An exposed phenylalanine juts from a loop of the Cytophagales ribonuclease P protein component, at the heart of a site bordered by lysines and arginines. This protein was the target of an 86-residue minibinder.

Target sequence: MFNFPVSERLKSKKIIKQLFSKGKDEFVFPLKVKFILHQTPSSVPPQVLFTVPKRNFKHAVDRNAIKRLLKEAYRLNKHLLKDKAGNYKIATIGFVYIAKEKLPFERIQRKTILIFERFNEKTS

Starting binder: GDDEPFTDEQWDVIDKFDSYKDPEDKLAFVKELIKKGEKEAVRTLRRMLRLFFDYLDDEEYKEEAEEENEEEVEKLREILKLLEAQ

Folding the sequences together gives this model.
């Protein structure tokens, strides 16, 4: 039940620019997260972007390893973004990994959960 | 130095800072640490926030940094200035 299909991966440069210029912010170290909401809650799952800055990780292998951890933490916990009606308030979400070290999955997952819980508190 | 992993004790401080939803509560927490002379906690948060602002200064993300003139980022800047003054 923890699907994360390619259709949920954000690729539009226009939407990515809007996400970073107009998106709502949440910061929970090592994650900076940006959100754009639906006008009305929708059954359509969020479009998701994961970014690992080259400045902190020069080798693509390390950046891809971190992206896999971010994707897995999201995949396992995105159900927290559904309301009781099965709808999503978030249309677009972007993750930026700002630590200089590759952190264990457990820490990344715990901080991802905290962000989603905080979002639910703010939008209730 | 700045590249070493945070210890468990340092993570406790980071987690506490992150537990505050409102940036004003984060600021109050940092002021209390400074008042109590909690030097290790101050150093930990200073290092963490420097990582955040190093990201904003990154050449790849400069356009984002200019567009991120939001109230939360300005409050985190204020907090970092207090931590750097210690």
């Amino acid at each position: 039940m923890f699907n994360f299909p390619v259709s949920e991966r954000l690729k539009s440069k226009k939407i990515i620019k809007q996400l970073f210029s107009k998106g709502k912010d949440e910061f929970v170290f090592p994650l900076k997260v940006k959100f754009i909401l639906h006008q009305t809650p929708s059954s359509v799952p969020p479009q998701v972007l994961f970014t690992v800055p080259k400045r902190n990780f020069k080798h693509a292998v390390d950046r891809n390893a971190i992206k896999r951890l971010l994707k897995e933490a999201y995949r396992l916990n995105k159900h927290l973004l559904k309301d009781k009606a099965g709808n999503y308030k978030i249309a677009t979400i972007g993750f930026v990994y700002i630590a200089k070290e590759k952190l264990p999955f457990e820490r990344i997952q715990r901080k991802t959960i905290l962000i989603f819980e905080r979002f639910n508190e703010k939008t209730s | 130095g700045d590249d070493e992993p945070f210890t468990d004790e340092q993570w406790d401080v980071i987690d506490k800072f992150d537990s505050y939803k409102d940036p004003e509560d984060k600021l109050a927490f940092v002021k209390e640490l400074i008042k109590k002379g909690e030097k290790e906690a101050v150093r930990t948060l200073r290092r963490m926030l420097r990582l955040f602002f190093d990201y904003l200064d990154d050449e790849e993300y400069k356009e984002e940094a200019e567009e991120e003139n939001e109230e939360e980022v300005e409050k985190l800047r204020e907090i970092l200035k207090l931590l750097e003054a210690q």

All structures were predicted, and each effect on binding was computed from them rather than measured.

At the start, the binder's F6, W11, I14, M48 and L51 surrounded that phenylalanine, target F29. The binder's first helix presented D15 and D18 to a basic target helix, while its third laid F52 and Y55 across the target's strands. Each candidate was built on the best design so far, and its edits were carried forward only where stated.

## Candidate 1

K21S was predicted to be advantageous and was kept. The binder's loop lysine had touched target R118 and K122 and paired with E121, whereas serine touched only R118. Since a salt bridge was lost, the contacts do not explain the gain.

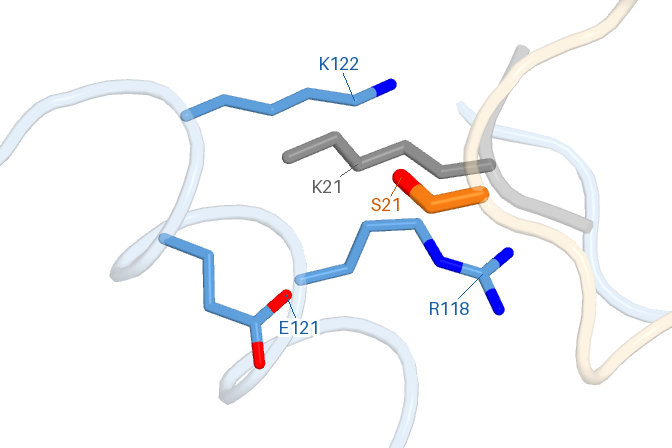
K21S, with the old side chain gray, the new one orange, and target R118, E121 and K122 blue. Dashes in these pictures mark polar contacts in a single prediction; the text counts only contacts that most of the models share.

## Candidate 2

K26L/L56D was predicted to be severely damaging. Binder K26 had sat near the like-charged target R118, and binder L56 had grazed target K32, but the edited complex could not be modelled reliably. Either edit may have disturbed the binder's helices.

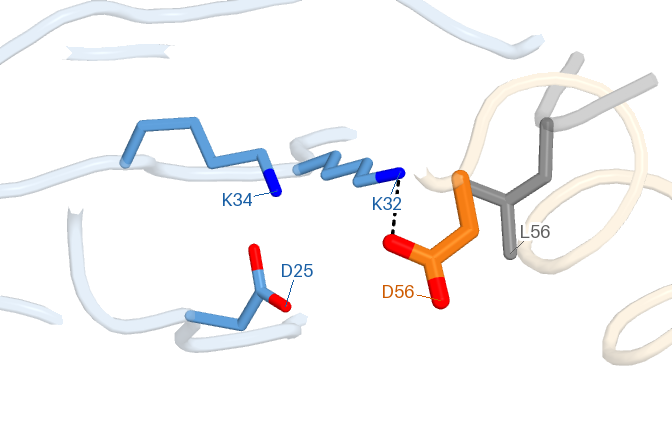
L56D with target D25, K32 and K34.

## Candidate 3

F52Y was predicted to be tolerated, with little change. Both rings rested against target F27, K32 and I98, suggesting room for the added hydroxyl.

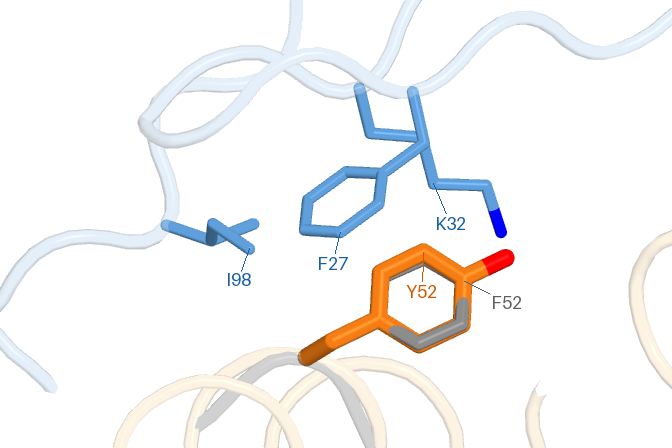
F52Y with target F27, K32 and I98.

## Candidate 4

Y55F/A65S came out as neutral in the prediction. The ring kept target V96 and I98 and traded P53 for K32, while binder D58 left target R55. Binder position 65 made no lasting contact either way.

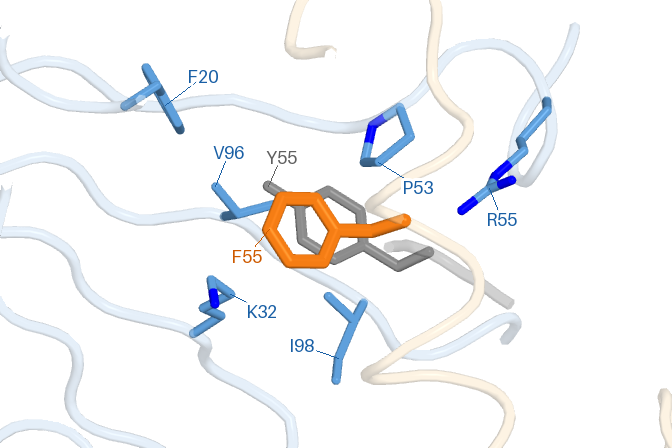
Y55F with target K32, P53, V96 and I98.

## Candidate 5

For I14M/S21G/E64A, the predicted damage was large. Binder I14 had met target F29, binder S21 had met target R118, and binder E64 had brushed target K17 and F20. No dependable binding arrangement emerged afterwards, leaving the cause unresolved.

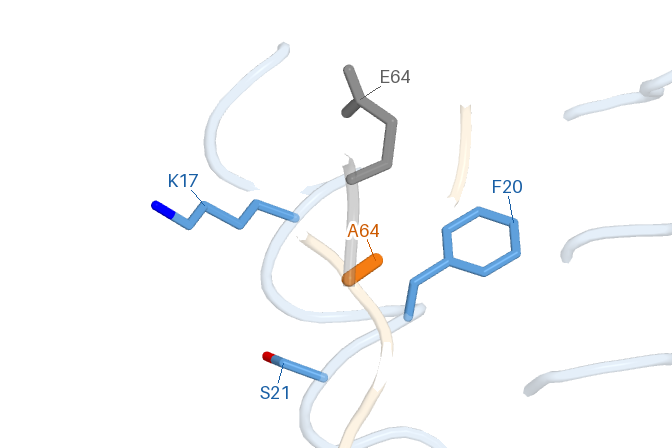
E64A with target K17, F20 and S21.

## Candidate 6

F52Y/E64M/E68T was predicted to be strongly advantageous, and all three edits were carried forward. Binder M64 settled against target I16 and F20, a hydrophobic patch better suited to methionine than glutamate. E68T gave up salt bridges to target K32 and K34 but removed a like charge beside D25.

Binder Y52 kept the same neighbours, while new hydrogen bonds joined binder Y55 to target K32 and binder D58 to the backbone of target K54 and R55. Because F52Y alone had been neutral, the gain probably depended on one or both loop edits.

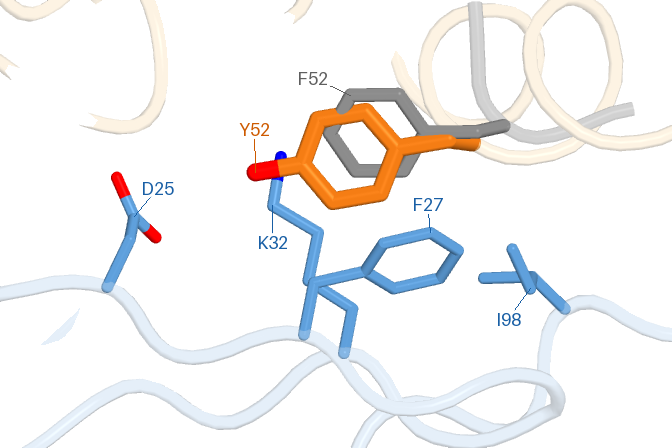
F52Y with target D25, F27, K32 and I98.

## Candidate 7

The prediction for E38D was essentially unchanged. Neither acid engaged the target steadily from this loop, and a salt bridge gained between binder D15 and target R110 brought no clear benefit.

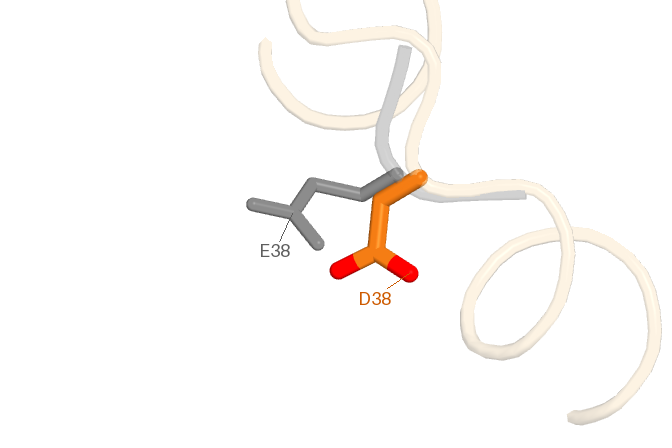
E38D, with no target residue close enough to draw.

## Candidate 8

L49I was predicted to be tolerated. Leucine had only skimmed target F27, so isoleucine probably lost little by leaving it. Binder Y52 gained a hydrogen bond to target D25.

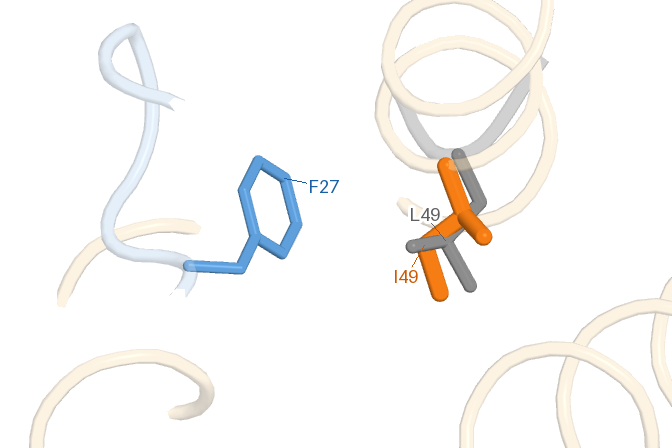
L49I with target F27.

## Candidate 9

E70K made no appreciable predicted difference. Glutamate had lightly touched target K24 and D25, and lysine found no regular partner, as might be expected at the interface's edge.

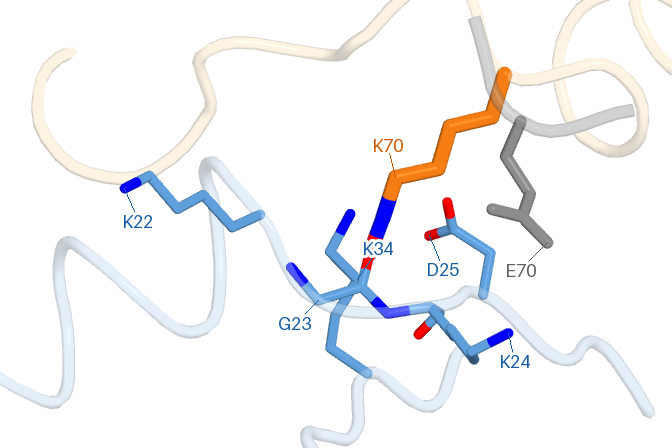
E70K with target K24, D25 and K34.

## Candidate 10

Q10D/D18N was predicted to be damaging. Binder N18 retained contact with target V28 and the hydrogen bonds to F29 and R118, but its neutral amide lost the salt bridge to target K111. Binder position 10 stayed off the interface, making that lost charge the likelier cause, though binder P5 and D58 also lost contacts.

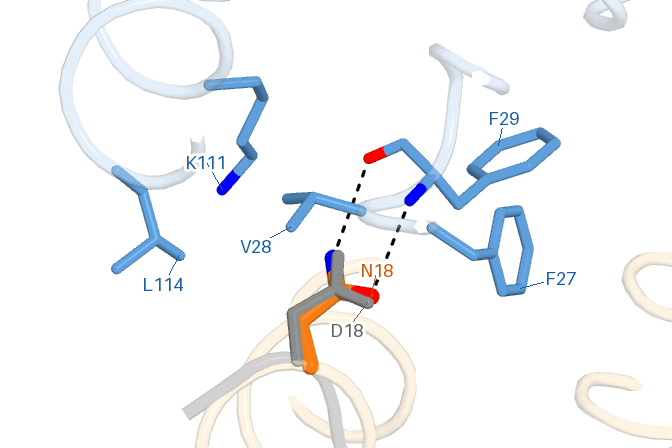
D18N with target V28, F29 and K111.

## Candidate 11

D57T/E70W was computed to be tolerated. Threonine turned a glancing contact with target R55 into a hydrogen bond, while tryptophan found no steady partner. An exposed hydrogen bond competes with water, which may explain the lack of gain.

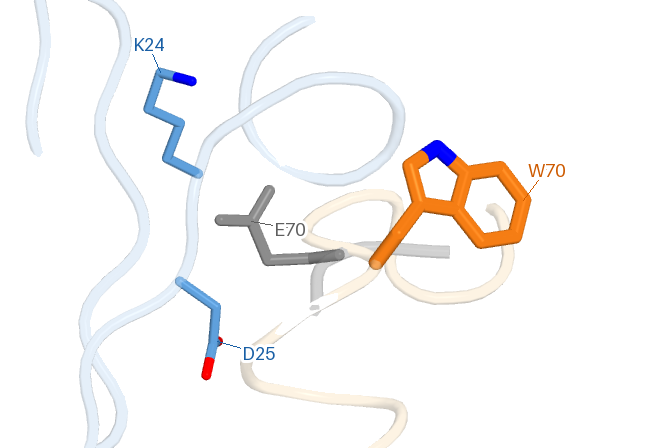
E70W with target K24 and D25.

## Candidate 12

D3Q/D18E/M64Y was predicted to be highly damaging. Binder Q3 lost the salt bridge to target K100, and binder E18, still acidic but longer, lost the one to target K111. Binder Y64 lay against target K17 and F20 instead of I16 and F20, and hydrogen bonds from binder Y55 and D58 disappeared. No single edit could be blamed.

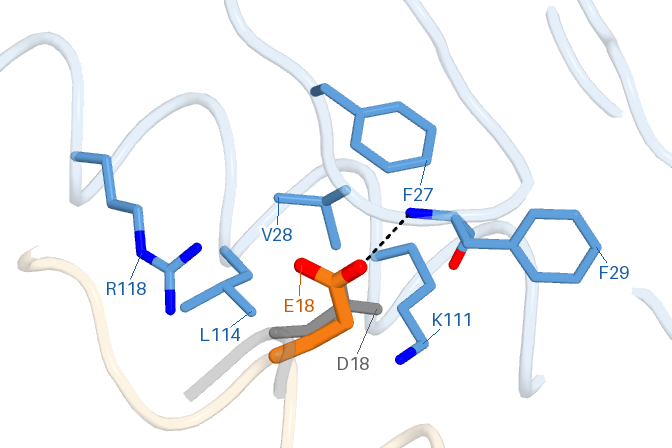
D18E with target V28, F29, K111 and R118.

## Candidate 13

Y55F/E67G emerged as advantageous in the prediction and became the best design so far. Binder F55 gave up the hydrogen bond to target K32 but still touched K32 and V96, and added I98. Binder G67 lightly approached the target around F20, G23 and K34, where glutamate had made no lasting contact. Binder D15 and D58 gained salt bridges to target R110 and R55, respectively.

Y55F had been neutral alongside A65S, so glycine's flexibility may have helped the loop settle, although that edit was not isolated.

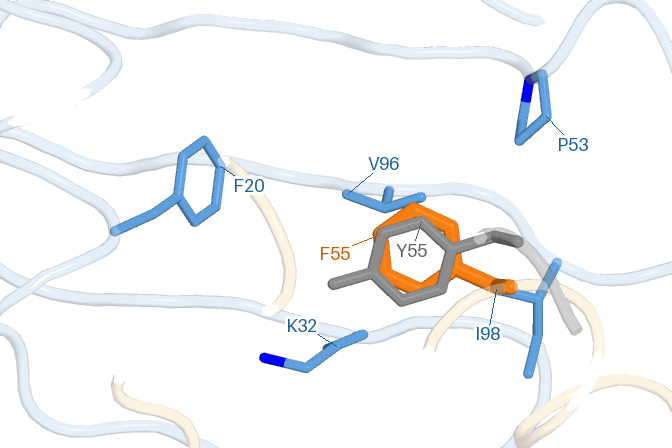
Y55F with target K32, V96 and I98.

## Candidate 14

A damaging effect was predicted for D18N/D58N/I79M. The asparagines lost the salt bridges to target K111 and R55, respectively, while binder position 79 remained off the interface. Either lost charge could have mattered.

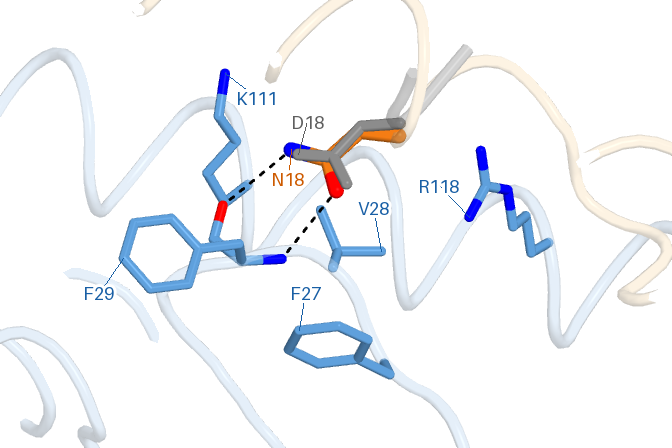
D18N with target V28, F29, K111 and R118.

## Candidate 15

Y61G/E66D was predicted to be damaging. Binder Y61 had covered target T51 and P53 and hydrogen-bonded to the K54 backbone, and glycine preserved none of this. Binder D66 also lost the backbone hydrogen bond to target K34. The loop had plausibly lost its anchoring.

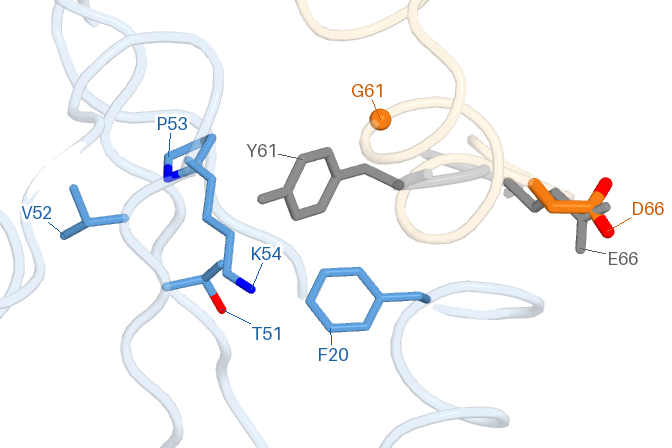
Y61G/E66D with target F20, T51, P53 and K54.

## Candidate 16

E66I/L76F was tolerated, with no predicted gain. Binder I66 kept the backbone bond to target K34 and reached K17 and S21, while binder F76 leaned more fully on target F27. Binder F55 and T68 lost interactions with target K32, perhaps offsetting these additions.

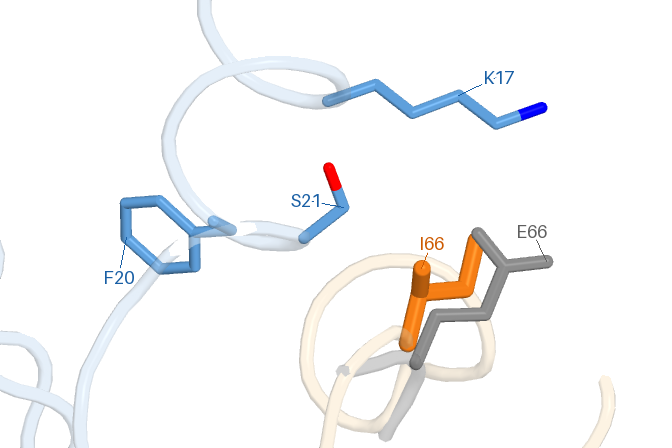
E66I with target K17, F20 and S21.

## Candidate 17

D18N/D58N/E72R was computed to be damaging. The salt bridges to target K111 and R55 vanished again. Binder position 72 escaped repulsion from target D25 and paired with E26, but its new positive charge lay near target K122.

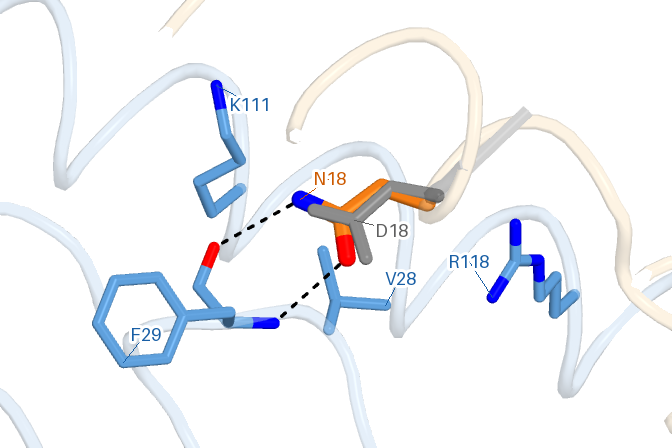
D18N with target V28, F29, K111 and R118.

## Candidate 18

D15R/N69R was predicted to be damaging. Binder D15 had paired with target R107, R110 and K111, whereas arginine put a like charge beside R107. Binder R69 lost the backbone hydrogen bond to target D25, and the whole binder shifted. The charge reversal was the likelier cause, though it was not tested alone.

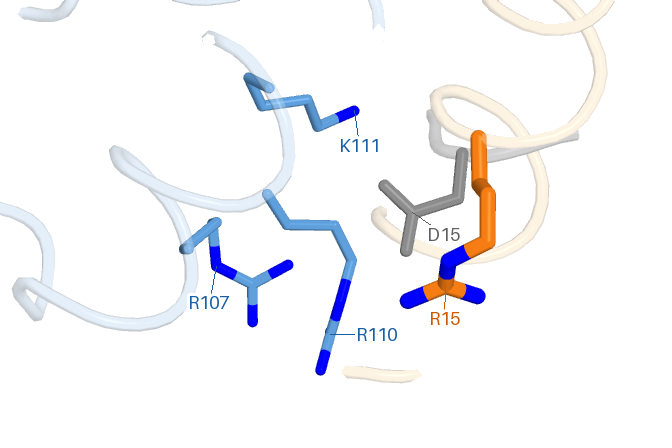
D15R with target R107, R110 and K111.

## Candidate 19

On its own, D58N was predicted to be tolerated. Its salt bridge to target R55 faded to a slight touch at no evident cost. This pointed to D18N as the more likely liability in candidates 14 and 17.

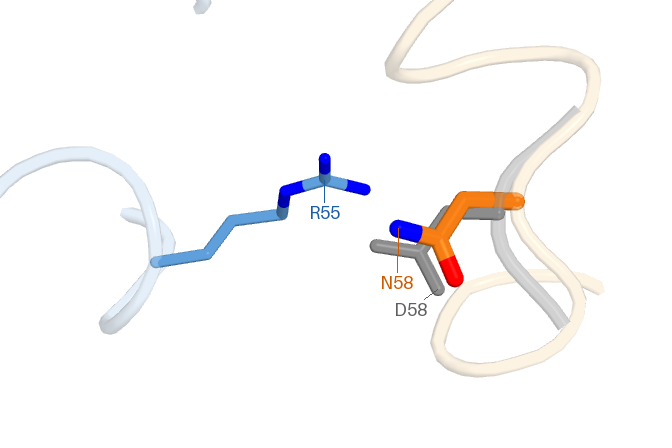
D58N with target R55.

## What the predictions favored

Candidate 13 was the best overall, carrying K21S/F52Y/Y55F/E64M/E67G/E68T. Its interface was modelled with confidence, and its predicted binding was far better than that of the starting design.

Final binder: GDDEPFTDEQWDVIDKFDSYSDPEDKLAFVKELIKKGEKEAVRTLRRMLRLYFDFLDDEEYKEMAEGTNEEEVEKLREILKLLEAQ

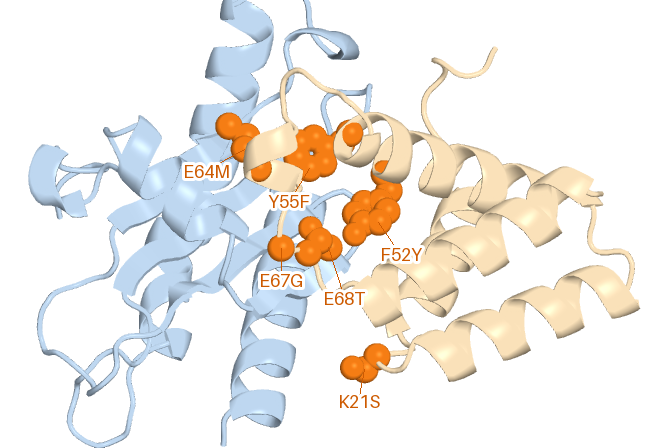
The final complex, with the target pale blue, the binder pale orange and the side chains changed from the start as orange spheres.

The predictions favored a hydrophobic centre with well-placed acids beside it. Binder F6, W11, I14, M48 and L51 enclosed target F29, although none was tested alone. Binder positions 52 and 55 accepted either phenylalanine or tyrosine against the target's strands, and binder Y61 appeared to hold its loop against target T51 and P53. Facing target R107, R110 and K111, aspartate was favored at binder positions 15 and 18, and at 18 both charge and length seemed to matter.

Acids were not favored everywhere: the improved designs replaced the binder's loop glutamates with M64, G67 and T68, always alongside other edits, and serine was preferred to lysine at position 21. The changes to avoid, as inferred from combined edits, were a positive charge at binder position 15, a neutral or longer side chain at 18, and loss of the aromatic ring at 61.